Scientist: What is the target?

Colleague: A DUF493 domain-containing protein from Campylobacter, possibly just one domain of it. The site combines nonpolar side chains from loops and strands with charged loop and helix residues.

Scientist: The target sequence is: MANICDLNGKPDIKYPIFWEYKVIFDASEDANAKISQIVKDREHKVKFSKFSKDEKYASYDVSVLVFSEEERLEIFSALKHSAKYVL

The starting binder is a nanobody, numbered sequentially along its chain: QVQLQESGGGLVQAGGSLRLSCAASGTIREILGTGWYRQAPGKEREFVATIDSRGYINYADSVKGRFTISRDNAKNTVYLQMNSLKPEDTAVYYCAVVAILRGEGDTPYTYWGQGTQVTVSS

Folding the sequences together gives this model.
């Protein structure tokens, strides 16, 4: 596994980058609509991954072109507020 | 291969304006996004303004209302109009381009310019 942390343990992420979020919604939710409201017109891709075993949850891979740590974390926070889980 | 040419930097008095350009050339199939970043002496590089292929624009809080990013897709060129310049805007400004190349599939690559100096005197 590649170590991208600097000497102080902070992630050493080089922007701009496509960042991948893995998000989990209740299977009954319109996840694409909720994700679209958060990522807006940014360059992005949303891919359904799988249902949970009991089919209560659906997971999605959301790839977004981000240009700063502030942007990456803003999107993470918005996804976390909207989704059941963000991994 | 992609080459980036930044231009438009220089010395200007506080309150003045400069227009930076970032022209991309080479074996480009598609530009996915362009960002302006800046780095002042002794500071970390920070994002300034970004525009992607879908037209999404973002500005750092410190430049909102003073700087405007725009692009000319026919020339593969992105501009940064910098108005109401302040001494704290003094930095080397870099453009970064995220592009997909001809013959390279859909893998995006990031390219950086060599930088252009902007100096704002009081």
């Amino acid at each position: 596994m590649a170590n991208i942390c600097d000497l102080n343990g902070k992630p050493d992420i080089k922007y701009p980058i496509f960042w991948e979020y893995k998000v989990i919604f209740d299977a009954s939710e319109d996840a694409n609509a909720k994700i679209s409201q958060i990522v807006k017109d940014r360059e992005h891709k949303v891919k359904f991954s799988k249902f949970s075993k009991d089919e209560k949850y659906a997971s999605y891979d959301v790839s977004v072109l981000v240009f700063s740590e502030e942007e990456r974390l803003e999107i993470f926070s918005a996804l976390k507020h909207s989704a059941k889980y963000v991994l | 291969q992609v080459q980036l040419q930044e231009s438009g930097g220089g010395l200007v008095q506080a309150g003045g304006s400069l227009r930076l350009s970032c022209a991309a050339s080479g074996t480009i199939r598609e530009i996915l996004g362009t960002g302006w970043y800046r780095q002042a002496p002794g500071k970390e590089r920070e994002f300034v303004a970004t525009i992607d292929s879908r037209g999404y624009i973002n500005y750092a809080d410190s430049v909102k209302g003073r700087f405007t990013i725009s692009r000319d897709n026919a020339k593969n060129t992105v501009y940064l109009q910098m108005n109401s310049l302040k001494p704290e805007d003094t930095a080397v400004y870099y453009c970064a381009v995220v592009a997909i190349l001809r013959g390279e599939g859909d893998t995006p690559y990031t390219y950086w310019g060599q930088g252009t100096q902007v100096t704002v005197s009081s």

Colleague: All the structures and binding effects we discuss are computed, not measured.

Scientist: The first step is D52->L in the binder's CDR2. The aspartate rests against target E43 and hydrogen-bonds to its backbone. Claim: the variant is a better predicted binder than the start. Agree or disagree?

Colleague: Agree, and it becomes the baseline. Leucine packs against target R42 and F67, and binder F47 also reaches F67, although both the aspartate and binder S53 give up their hydrogen bonds to E43. Covering an aromatic ring and removing a negative charge near E43 probably outweigh those losses.

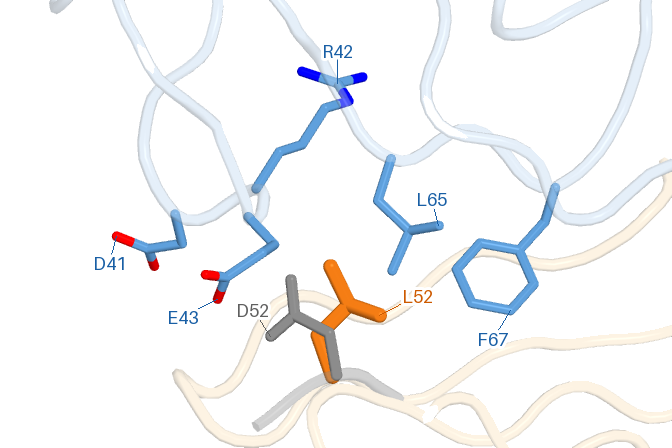
D52->L beside target D41, R42, E43, L65 and F67, with the old side chain gray, the new one orange and the target's residues blue. The close-ups each come from a single predicted structure, whose polar contacts are dashed; a bond that most other predictions lack is treated as absent in the text.

Scientist: Binder P108, in CDR3, lies against target F18. Tighter or looser predicted binding after P108->L?

Colleague: Looser. Leucine still meets F18, but binder L32 no longer does. The rigid proline may hold the loop so that both residues can share that ring.

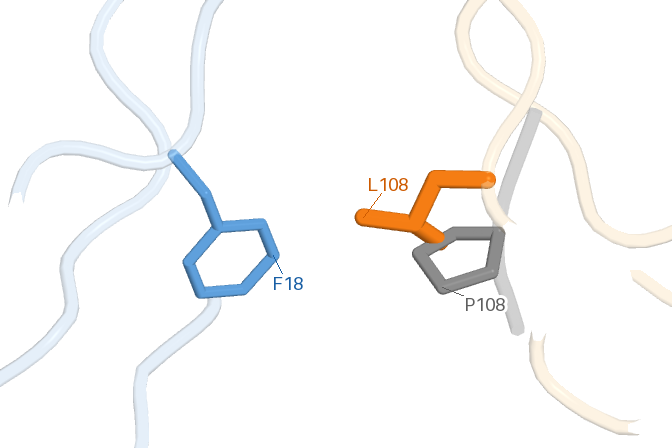
P108->L with target F18.

Scientist: Binder T34, in CDR1, only grazes target F67. Is T34->V a predicted upgrade?

Colleague: No, more of a sidegrade, so threonine stays. Valine has a similar shape and makes just as little contact, which suggests the hydroxyl matters little here.

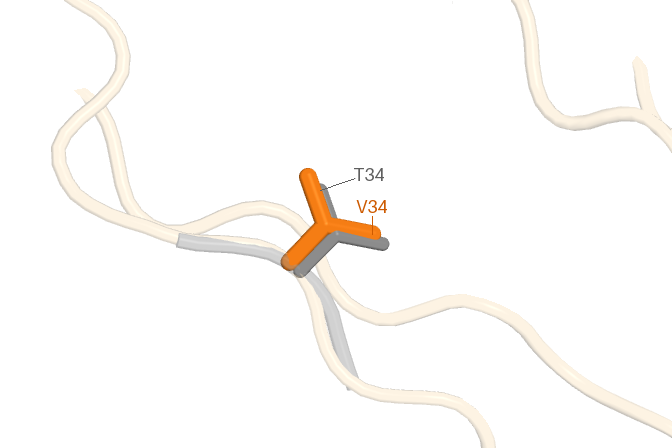
T34->V, with no target residue close enough to be drawn.

Scientist: Binder V98, in CDR3, sits against target P16 and L65. Is the V98->L variant predicted to bind more strongly?

Colleague: No, it appears to bind far more weakly, and the complex has no reliable modelled arrangement. That leaves no contacts to interpret, though the longer side chain may overfill a space that suits valine.

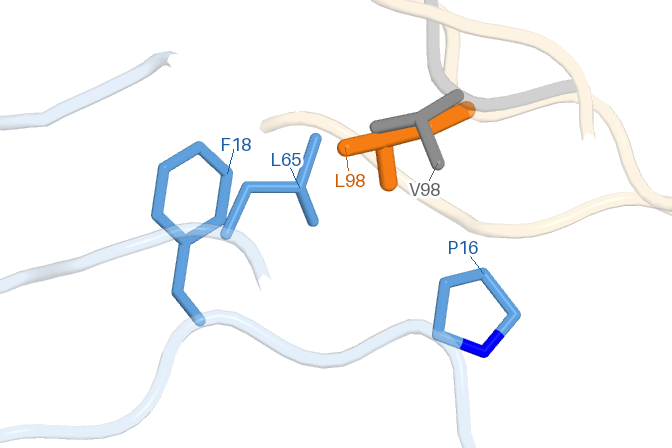
V98->L with target P16, F18 and L65.

Scientist: V98->P replaces the same valine against target P16 and L65. Suppose I claim it improves on the baseline in the prediction.

Colleague: I disagree; it is expected to bind worse. Proline keeps both contacts, while binder E30 comes close to the like-charged target E43. That repulsion, or proline's constraint on the backbone, could contribute. Valine stays.

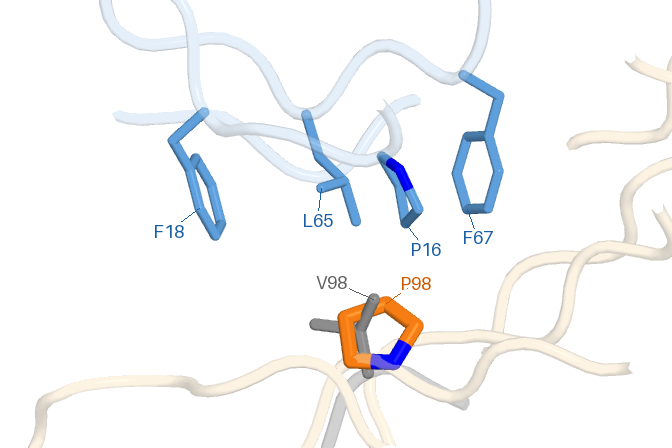
V98->P with target P16, F18, L65 and F67.

Scientist: Binder G35, in CDR1, makes only glancing contact with target F67. Is the modelled binding tighter or looser after G35->F?

Colleague: Much looser, and the nanobody finds no dependable placement. There is probably no room for a ring where glycine has only a hydrogen.

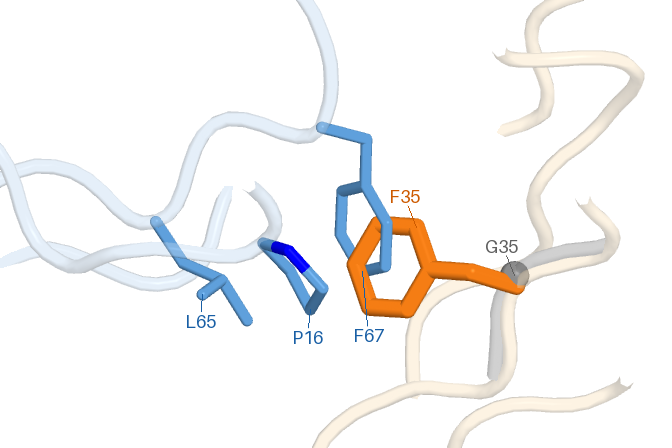
G35->F laid onto the earlier design's pose, with target P16, L65 and F67.

Scientist: Binder A96, in CDR3, touches target P16. Do the predictions make A96->Y an upgrade?

Colleague: No, a large downgrade. Tyrosine reaches both P16 and F67, and binder Y56 gains a hydrogen bond to target E71, but binder V98 loses target L65. The bulky ring probably shifts the neighboring packing, so the added contacts do not mean a better fit.

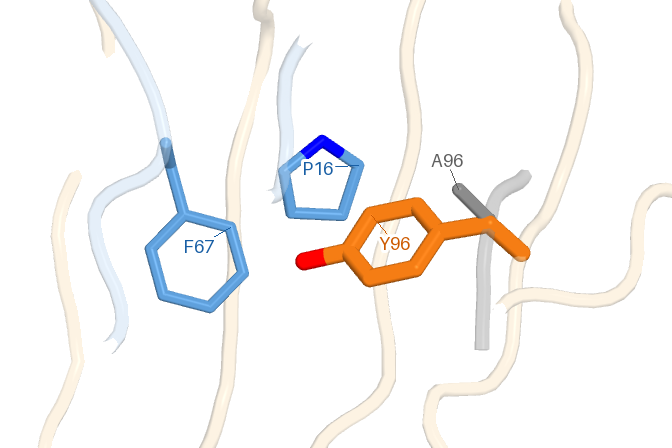
A96->Y with target P16 and F67.

Scientist: Binder Y56, in CDR2, lies along target D41 and R42 and hydrogen-bonds to R42. Is Y56->W predicted to strengthen binding?

Colleague: No, it appears to weaken it. Tryptophan covers target K40 as well as D41 and R42, and binder Y37 picks up target Y15, but the hydrogen bond to R42 disappears. Tyrosine's polar contact seems worth more than a broader ring on this charged loop.

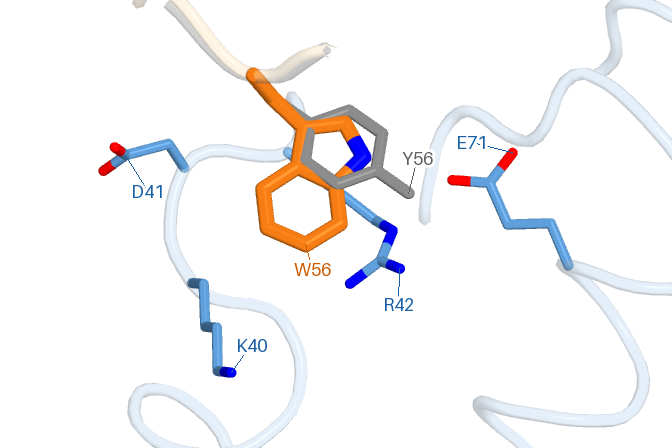
Y56->W with target K40, D41, R42 and E71.

Scientist: Binder N58, also in CDR2, has no lasting contact with the target. Claim: N58->R gives a better predicted binder. Agree or disagree?

Colleague: Agree, and it joins L52 in the baseline. Arginine reaches the target's helix, lying against E71 and forming a salt bridge with E74, while binder R54 regains a contact with target D41. The new arginine also approaches the positive target R42, but pairing with the acidic helix apparently more than compensates.

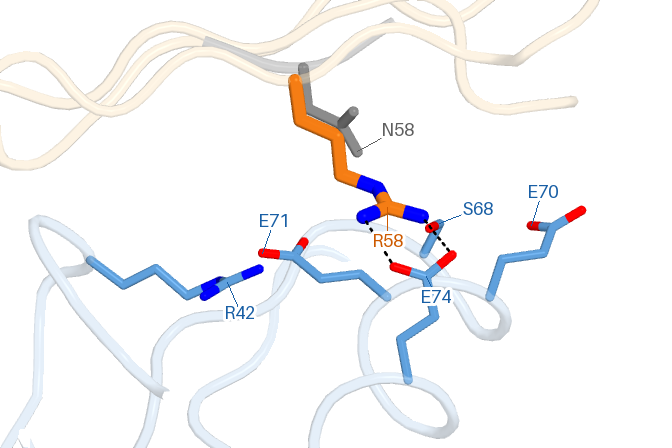
N58->R with target R42, S68, E70, E71 and E74.

Scientist: Binder L52 now rests on target R42 and F67. Tighter or looser computed binding after L52->Q?

Colleague: Tighter, so glutamine is carried forward. It keeps both contacts, adds target L65, and hydrogen-bonds to the backbones of E43 and L65. Binder S53 recovers its hydrogen bond to E43, though binder E30 moves near that like charge again. Glutamine seems to combine leucine's packing with hydrogen bonding, without aspartate's negative charge.

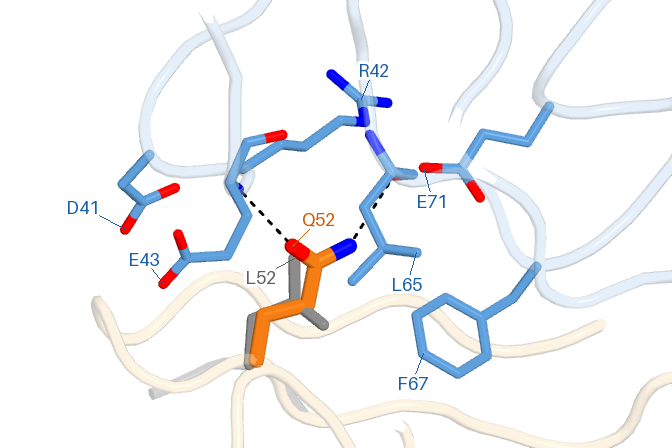
L52->Q with target D41, R42, E43, L65, F67 and E71.

Scientist: Binder Y109, in CDR3, has no consistent partner on the target. Is Y109->E an upgrade in the model?

Colleague: No, a sidegrade, and tyrosine stays. Glutamate finds no partner either, which probably explains why such a large chemical change matters so little.

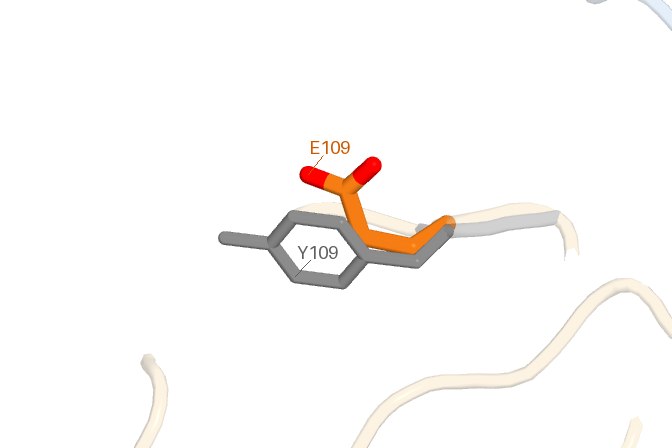
Y109->E, with no target residue near enough to be drawn.

Scientist: Binder R54, in CDR2, touches target D41 and forms a salt bridge with E43. Is the R54->G variant predicted to bind more strongly?

Colleague: No, it appears comparable, and arginine is kept. Glycine hardly reaches either residue, so the contacts alone do not explain the result. The salt bridge may be exposed to water and contribute little overall.

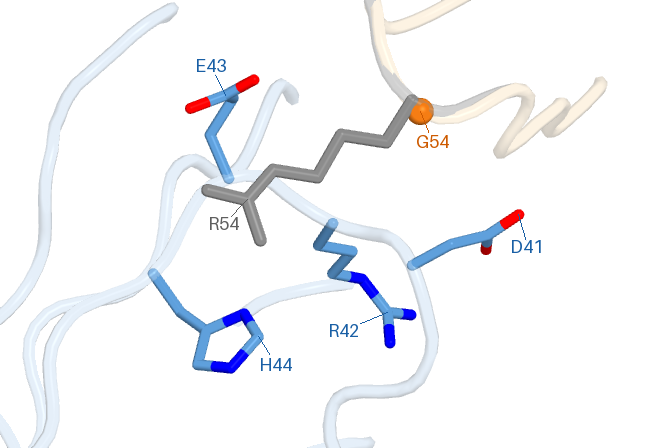
R54->G with target D41, R42, E43 and H44.

Scientist: G35->S adds a small polar side chain where the binder's glycine just brushes target F67. Claim: it beats the baseline in predicted binding. Agree or disagree?

Colleague: Disagree; it is expected to bind worse. Serine packs against F67, but binder Y37 stops packing on that ring and gains target Y15. Binder Q52 loses both its packing and its backbone hydrogen bond with target L65. Even a small side chain seems to displace more useful contacts.

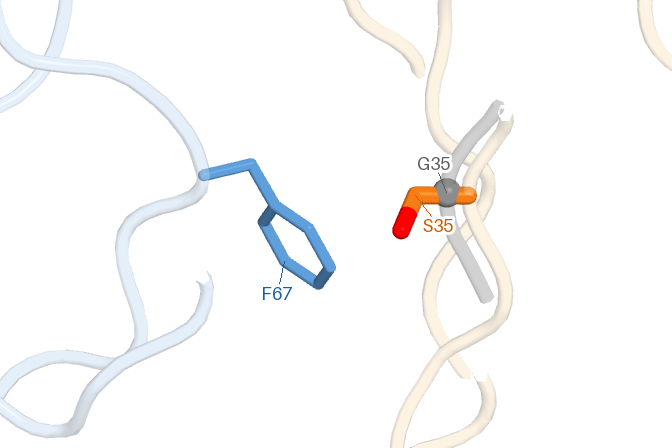
G35->S with target F67.

Scientist: Binder G33, in CDR1, skims target L65 and F67. Tighter or looser predicted binding after G33->Y?

Colleague: Far looser, with no trustworthy arrangement of the complex. Tyrosine may crowd those target residues, or the loop may need a backbone shape that glycine adopts more easily.

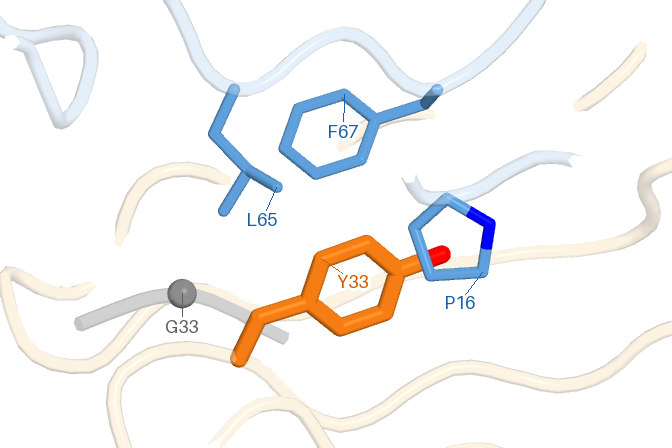
G33->Y with target P16, L65 and F67.

Scientist: R54->K keeps the positive charge where the binder's arginine meets target D41 and pairs with E43. Is that a predicted upgrade?

Colleague: No, another sidegrade, so the baseline stands. Lysine makes only faint contact with either residue. Together with the glycine result, that suggests the interface depends little on this side chain.

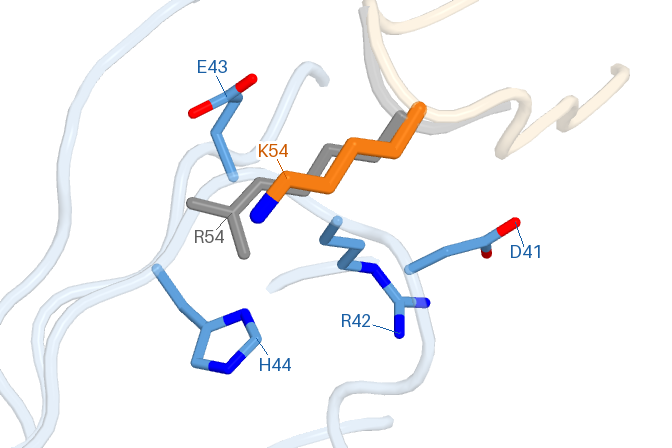
R54->K with target D41, R42, E43 and H44.

Scientist: G35->N puts an amide at the binder glycine that grazes target F67. Is this mutation predicted to give stronger binding?

Colleague: No, binding appears far weaker. Asparagine touches target P16, and binder R54 gains a hydrogen bond to target H44. However, binder Y37 loses its packing on F67, Q52 loses R42, and Y56 loses a backbone hydrogen bond to D41. Crowding would fit all three replacements of G35, with the smallest, serine, costing least.

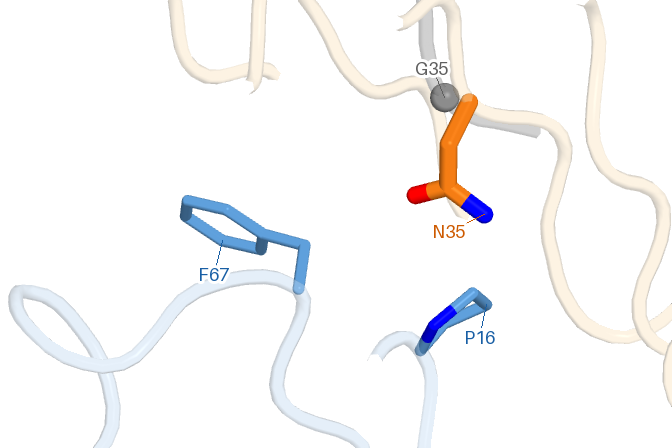
G35->N with target P16 and F67.

Scientist: Which design is best overall?

Colleague: The one carrying D52->Q, reached by way of leucine, and N58->R. It is predicted to bind far better than the start, and its interface is modelled with confidence.

Its sequence is: QVQLQESGGGLVQAGGSLRLSCAASGTIREILGTGWYRQAPGKEREFVATIQSRGYIRYADSVKGRFTISRDNAKNTVYLQMNSLKPEDTAVYYCAVVAILRGEGDTPYTYWGQGTQVTVSS

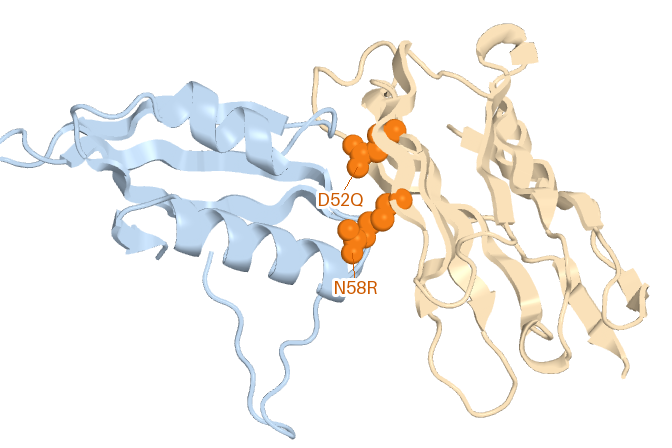
The whole final complex, with the target pale blue, the binder pale orange and the side chains that differ from the start as orange spheres.

Scientist: So what does this target want from a binder?

Colleague: The predictions favor a close fit around target P16, F18, L65 and F67. That means compact A96 and V98 in the binder, proline at 108, and glycine at 33 and 35. Binder L32, Y37, F47, T50, T110 and W112 also cover this patch, though none is tested by mutation.

Along the charged edge, they favor neutral glutamine at binder position 52 to pack and bond to the target's backbone, tyrosine at 56 to hydrogen-bond with target R42, and arginine at 58 to pair with target E74. Binder positions 34, 54 and 109 tolerate the replacements tried, without predicted gain. The main things to avoid are extra bulk at 33, 35, 96 and 98, and new contacts that come at the cost of a neighbor's fit.